# Designing a nanobody against ErpK

The target is the ErpK protein from Echinicola, possibly a single domain of it: MATNNTSFAEVEKLLQEIGHKIEELVEKGAEMSGEAKVEVEKKVKDLKKDKASIEREFAKRKKEFEENYRSRKESISPMLEKSKEHFLAGIKELTDVIKTLIRNN

The starting nanobody, numbered sequentially rather than by an antibody scheme: QLQLVESGGGLVQPGGSLRLSCEASGFTFSTNTMYWYRQAPGKQRELVAFIFSDGAAIYADSVKGRFTISRDNAKNTVYLQMNSLRPEDTAIYYCVTSQYEGSDLVEYWGKGTPVTVSS

Modelled complex:
């Protein structure tokens, strides 16, 4: 559906922004030495791991939404609307997490 | 007003355990991701772990297998169980969450609870 595709596109955009942040940190670290370089390299490693973990959570939630939607799409009901609202709230939470990680790194 | 109050820190020997708690108020805890950060003396702050509203948890590699983050939505509390503690875990531990203020996502930090791992 167009609405959930727009929500998924926002997560993908924010994951690209984490990727760009990682590239910036790598370039910055290449110009550094000593303890400062070690700290930046640790940030890069940690942020790469966080990005991968969030990608797995996104794939999991996307799969769960698609499976739930397929099983219920023939019925227009308040329960379907509640299920859609639940999954969209879960996607919004991912966007909030990604924004938080970008700002703290 | 949003408040995050950490407790459970202290002095512990290497190999020991501590359980940190963070009581939250002033926001809808059950729908928000909660984070533990730490900052060691002379180091930049680092993310330790975070837990989604549904209980899914993500850990930094340095603590994976030793630390467990959990939440009790009925008590508005997030926990960090720290096992097999090492001197490098010595830090001030902070409970963190994010909230919108208008269109801006704003981070709120507790005052922190100190953890010292030393013989």
């Amino acid at each position: 559906m167009a609405t959930n595709n727009t929500s998924f596109a926002e997560v993908e955009k924010l994951l690209q922004e984490i990727g760009h942040k990682i590239e910036e940190l790598v370039e910055k670290g290449a110009e550094m030495s000593g303890e400062a370089k070690v700290e930046v390299e640790k940030k890069v490693k940690d942020l790469k791991k966080d990005k991968a973990s969030i990608e797995r959570e996104f794939a999991k939630r996307k799969k769960e939404f698609e499976e739930n939607y397929r099983s219920r799409k023939e019925s227009i009901s308040p329960m379907l609307e509640k299920s859609k609202e639940h999954f969209l709230a879960g996607i919004k939470e991912l966007t909030d997490v990604i924004k938080t990680l970008i700002r703290n790194n | 007003q949003l408040q995050l109050v950490e407790s459970g820190g202290g002095l512990v020997q290497p190999g020991g355990s501590l359980r940190l708690s963070c009581e939250a108020s002033g926001f809808t805890f059950s729908t928000n991701t909660m984070y533990w950060y730490r900052q060691a003396p002379g180091k930049q702050r680092e993310l330790v772990a975070f837990i989604f509203s549904d209980g899914a948890a993500i850990y930094a590699d340095s603590v994976k297998g030793r630390f467990t983050i959990s939440r009790d939505n009925a008590k508005n509390t997030v926990y960090l169980q720290m096992n097999s503690l090492r001197p490098e875990d010595t830090a001030i531990y902070y409970c963190v969450t994010s909230q919108y203020e208008g269109s801006d996502l704003v981070e709120y930090w507790g005052k922190g609870t100190p953890v010292t791992v030393s013989s």

All structures and outcomes here are computed predictions of the interface, and no experiment supports them.

## F52→I, Y100→K and V106→Y

Problem: How does the starting binder respond to F52→I in CDR2 with Y100→K and V106→Y in CDR3?

Solution: The mutant scores far below it. Originally, F52 rests against target E93, L94 and V97, Y100 hydrogen-bonds to target D96 and K99, and V106 grazes target R103. The model cannot place the mutant reliably, so its contacts single out no culprit.

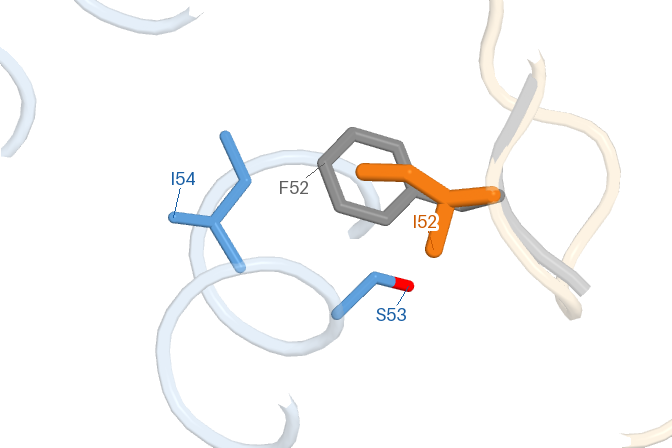
F52→I near target S53 and I54, overlaying the old binder on the new pose, with the old side chain gray, the new orange and target residues blue. Only one of the repeated predictions is pictured each time, with dashes for its possible hydrogen bonds; a bond that most other predictions lack is treated as absent in the text.

## S53→R, D54→Y and L105→Q

Problem: What follows from S53→R and D54→Y in the binder's CDR2, plus L105→Q in CDR3?

Solution: Predicted affinity is much lower, with no dependable pose. Binder S53 normally hydrogen-bonds to target E93, D54 forms a salt bridge with target R61, and L105 lies against target D96 and K99. Disturbing any of these could contribute.

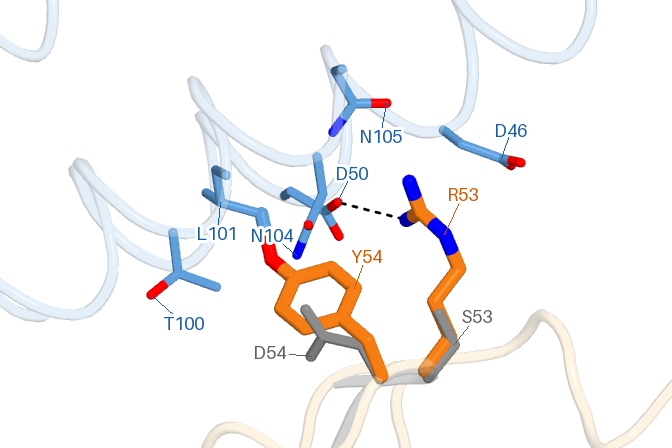
S53→R and D54→Y in overlay, with target D46, D50, T100, L101 and N104.

## F52→W, S98→D and V106→T

Problem: How does the binder fare with F52→W in CDR2 and S98→D and V106→T in CDR3?

Solution: It scores far below the start, and its placement is uncertain. Tryptophan enlarges the ring facing target L94 and V97, while aspartate puts a charge where serine hydrogen-bonds to target T100. Their effects cannot be separated from that of V106→T.

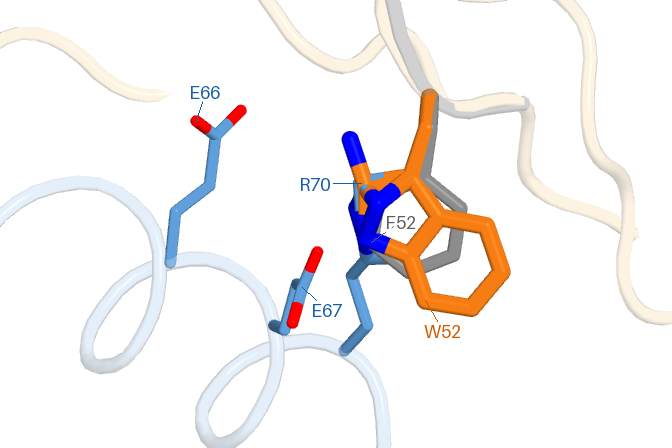
F52→W in overlay, with target E66, E67 and R70.

## F52→Y

Problem: What does F52→Y alone do in the binder's CDR2?

Solution: By the model, this mutant is far less likely to bind, and no convincing pose emerges. Tyrosine adds only a hydroxyl to the ring that meets target E93, L94 and V97. This largely nonpolar patch may offer that hydroxyl neither room nor a hydrogen-bond partner.

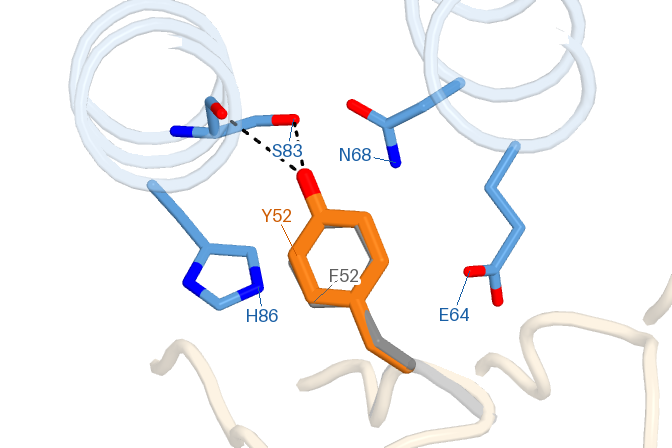
F52→Y in overlay, with target E64, N68, S83 and H86.

## F50→Y, F52→Y and S53→K

Problem: Where does a binder carrying F50→Y, F52→Y and S53→K, all in CDR2, stand against the start?

Solution: It scores far below, without a trustworthy pose. Both rings that cover target V97 become more polar, and the serine hydroxyl facing target E93 disappears. F52→Y is damaging alone and may be enough to explain the result.

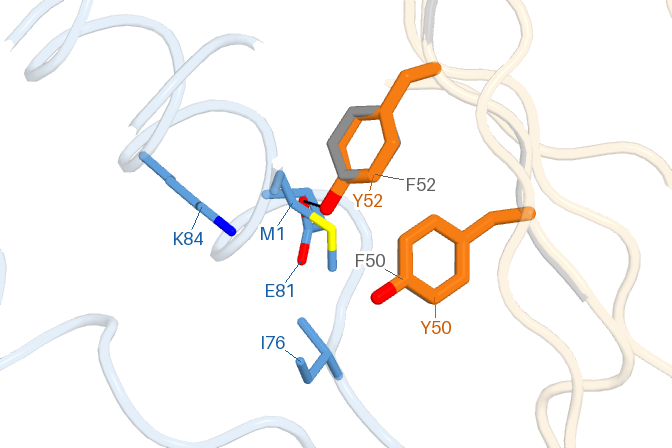
F52→Y and F50→Y in overlay, with target M1, I76, E81 and K84.

## S98→D

Problem: What happens when the binder's CDR3 takes S98→D by itself?

Solution: Predicted affinity is lower than for the start. The serine's hydrogen bond to target T100 is lost, and the binder docks differently, with D98 hydrogen-bonding to target S71 and forming a salt bridge with target R72. An attractive new charge pair need not mean a better interface overall.

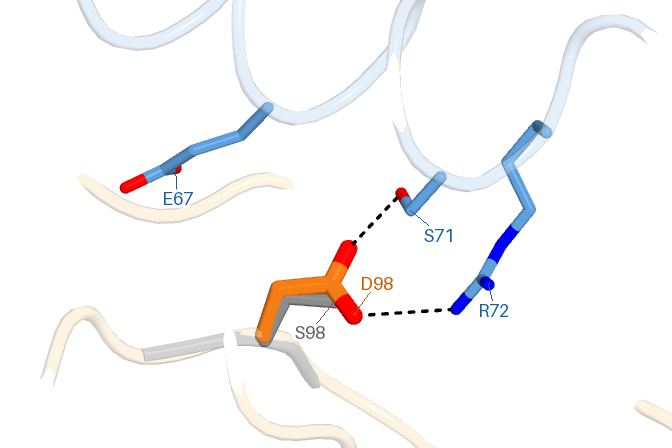
S98→D in overlay, with target E67, S71 and R72.

## T33→K, Y35→E and F52→K

Problem: How do T33→K and Y35→E in CDR1, with F52→K in CDR2, affect the binder?

Solution: The mutant scores far below the start. The original residues together cover target E93, L94, V97 and T100. In a different pose, the new lysines reach N104 and N105 at the target's end, while E35 pairs with target K28. Charged groups probably suit the original nonpolar patch poorly.

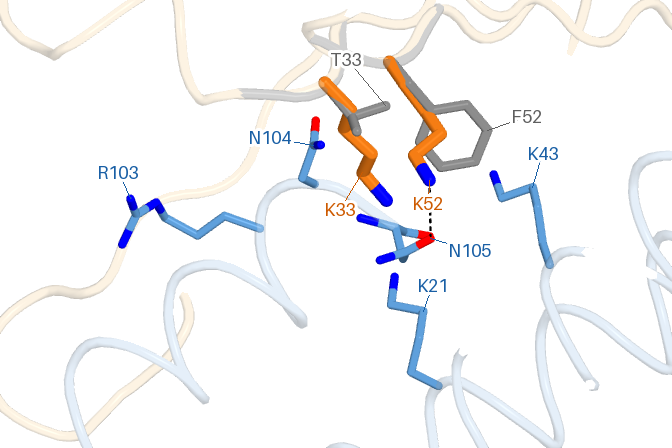
T33→K and F52→K in overlay, with target K21, R103, N104 and N105.

## S98→E

Problem: Does S98→E in the binder's CDR3 raise or lower predicted affinity?

Solution: Predicted affinity is much lower, and the model settles on no reliable arrangement. Like aspartate, glutamate replaces the small hydroxyl bonded to target T100 with a carboxylate, which ordinarily cannot donate a hydrogen bond. Both results suggest that an acid fits badly here.

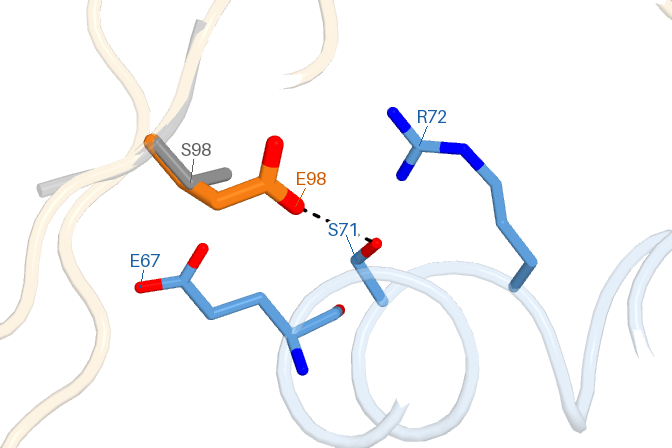
S98→E in overlay, with target E67, S71 and R72.

## F50→V, A56→K and S98→Y

Problem: What comes of giving the binder F50→V and A56→K in CDR2 and S98→Y in CDR3?

Solution: The model finds it far less likely to bind and cannot position it with confidence. Valine shrinks the side chain covering target V97, lysine adds bulk near target E57 and R61, and tyrosine may crowd target T100. Which matters most is unresolved.

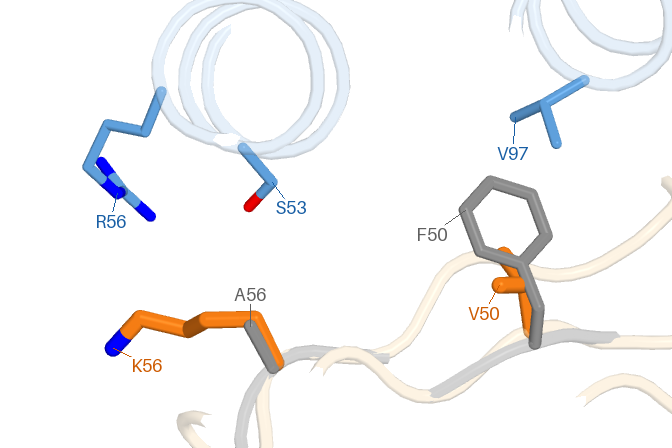
A56→K and F50→V in overlay, with target S53, R56 and V97.

## Y100→N

Problem: How does Y100→N in the binder's CDR3 compare with the start?

Solution: It scores above the start and becomes the best design so far, so N100 is carried forward. Asparagine keeps the hydrogen bond to target D96 and gives up the one to target K99. Meanwhile, binder E107 shifts its packing from target T100 to R103. A more compact polar residue may serve D96 while letting the loop settle better.

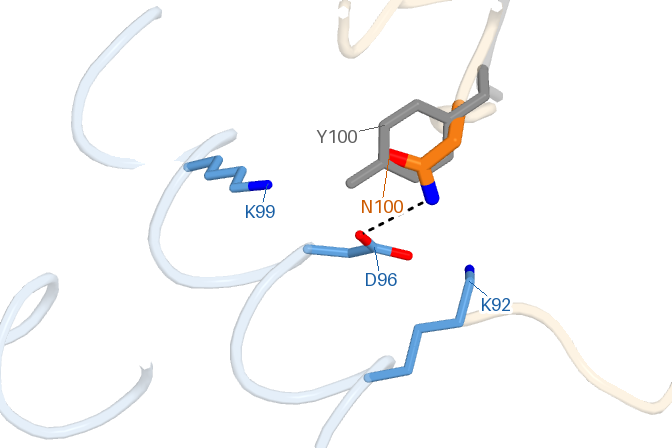
Y100→N with target K92, D96 and K99.

## Y35→R

Problem: With N100 in place, what does Y35→R do in the binder's CDR1?

Solution: Predicted affinity falls steeply, leaving no credible pose. In the best design so far, Y35 leans on target V97 and T100 and hydrogen-bonds to the latter. A flexible, charged arginine is probably a poor substitute for an aromatic ring on this uncharged surface.

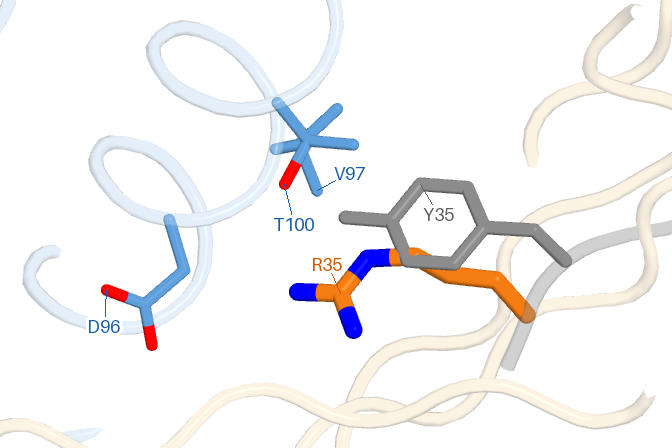
Y35→R with target D96, V97 and T100.

## Y35→W, F50→L and N100→H

Problem: How does the binder fare with Y35→W in CDR1, F50→L in CDR2 and N100→H in CDR3?

Solution: Predicted affinity is higher, and all three replacements pass into the best design so far. W35 loses the tyrosine's hydrogen bond but extends across target V97 and T100 to L101. L50 maintains contact with target V97. H100 rests against target D96 and hydrogen-bonds to both it and target K92.

Elsewhere, binder I58 gains contact with target I54, and binder E107 stops packing against target R103. Broader nonpolar coverage and the added bond to K92 plausibly help, but no replacement can be credited alone.

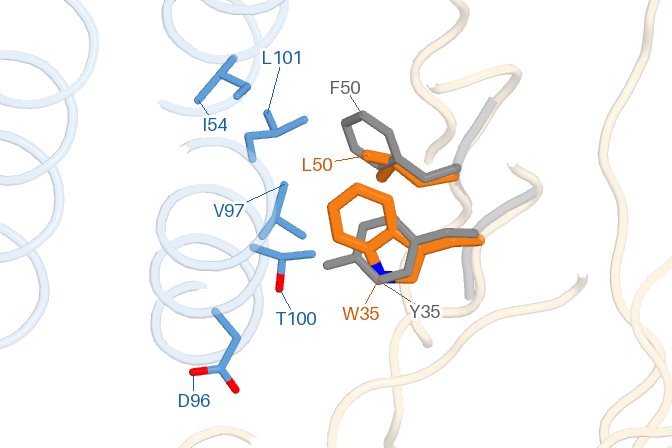
Y35→W and F50→L with target I54, D96, V97, T100 and L101.

## F52→W, S53→K and H100→Q

Problem: What if this binder now takes F52→W and S53→K in CDR2 and H100→Q in CDR3?

Solution: It scores far below the best design so far and has no well-defined pose. The replacements alter the ring against target E57, E93, L94 and V97, the serine bonded to target E93, and the histidine linking target K92 and D96. Given the F52→Y result, the larger ring is a reasonable suspect.

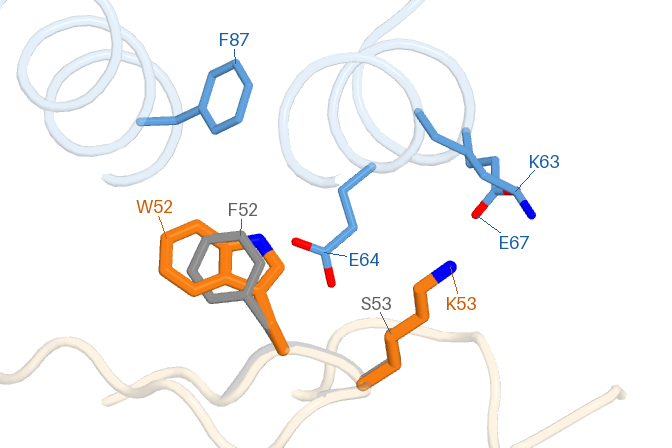
F52→W and S53→K in overlay, with target K63, E64, E67 and F87.

## S53→R, I58→H and E107→Y

Problem: What is the effect of S53→R and I58→H in the binder's CDR2 with E107→Y in CDR3?

Solution: By the model, binding is far less likely. R53 keeps the backbone hydrogen bond to target E93 but loses the side-chain one. H58 trades packing against target S53 and I54 for hydrogen bonds to target D50 and S53. Y107 gives up the bond to target N104, bonding instead to target T100 and lying against it and R103.

Binder W35 also loses target L101, and binder S98 loses its bond to target T100. The new contacts apparently fail to repay those displaced.

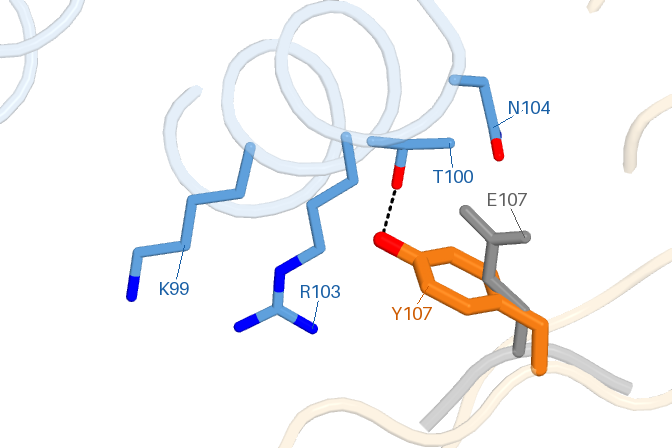
E107→Y with target K99, T100, R103 and N104.

## D54→S, A56→V and S98→L

Problem: How does the binder respond to D54→S and A56→V in CDR2 with S98→L in CDR3?

Solution: The mutant scores far below the best design so far, and its docking is uncertain. Serine cannot keep the salt bridge to target R61, nor can leucine's side chain hydrogen-bond to target T100. A56 only brushes the target, though a cost from valine cannot be excluded.

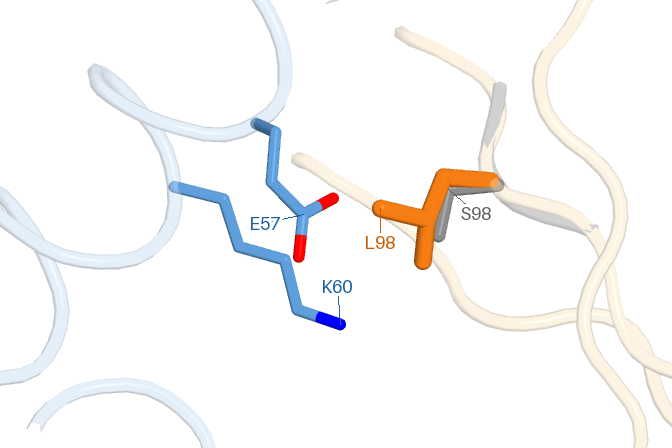
S98→L in overlay, with target E57 and K60.

## T31→K, D54→L and L105→N

Problem: Where do T31→K in CDR1, D54→L in CDR2 and L105→N in CDR3 leave the binder?

Solution: Its predicted affinity is much lower, with no secure placement. T31 hardly reaches target E93, whereas D54 pairs with target R61 and L105 lies along target D96 and K99. Losing the charge pair or the leucine's packing could explain the drop, but neither is tested alone.

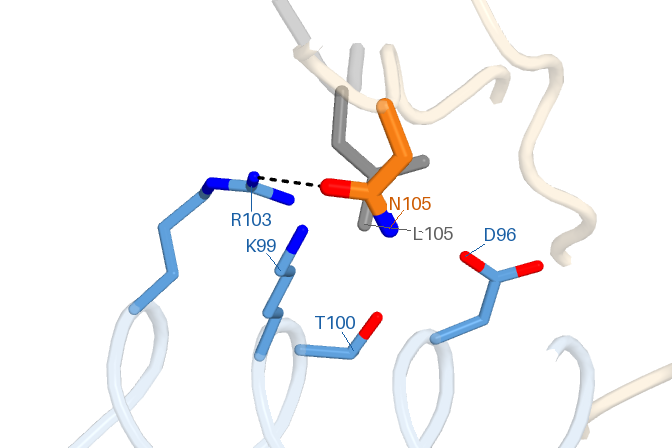
L105→N with target D96, K99, T100 and R103.

## S98→R

Problem: What does S98→R alone do in the binder's CDR3?

Solution: The mutant scores below the best design so far. Arginine touches target T100 without the serine's hydrogen bond. Binder T33 loses contact with target V97, and W35 with target L101, although binder E46 no longer sits close to the like-charged target D46. The long side chain may disturb the packing around it.

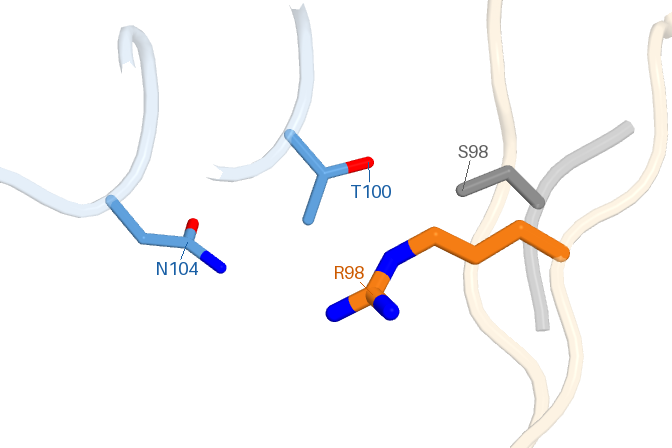
S98→R with target T100 and N104.

## What ErpK wants from a binder

The best design overall carries Y35→W, F50→L and Y100→H, and its interface is predicted with confidence: QLQLVESGGGLVQPGGSLRLSCEASGFTFSTNTMWWYRQAPGKQRELVALIFSDGAAIYADSVKGRFTISRDNAKNTVYLQMNSLRPEDTAIYYCVTSQHEGSDLVEYWGKGTPVTVSS

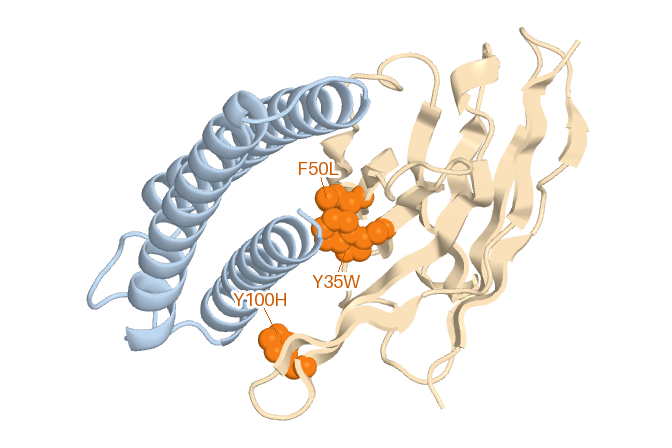
The whole final complex, with the target pale blue, the binder pale orange and side chains that differ from the start as orange spheres.

The predictions favor nonpolar cover for the helical target surface around L94, V97 and L101. On the binder, that means an aromatic residue such as tryptophan at 35, leucine or phenylalanine at 50, and phenylalanine at 52. Binder I58 adds packing against target S53 and I54.

Around this core, they favor compact hydrogen-bonding side chains: binder T33 and S53 for target E93, S98 for target T100, and histidine or asparagine at binder position 100 for target D96. The best design also retains salt bridges from binder E46, D54 and D61 to target K42, R61 and K49, respectively. Binder L105 stays against target D96 and K99, while Y37 and E107 bond to target N104.

The clearest things to avoid, each lowering predicted affinity alone, are tyrosine at binder position 52, arginine at 35, and aspartate, glutamate or arginine at 98. Replacing binder S53, D54 or L105 also looks unfavorable, though that evidence comes only from combined replacements.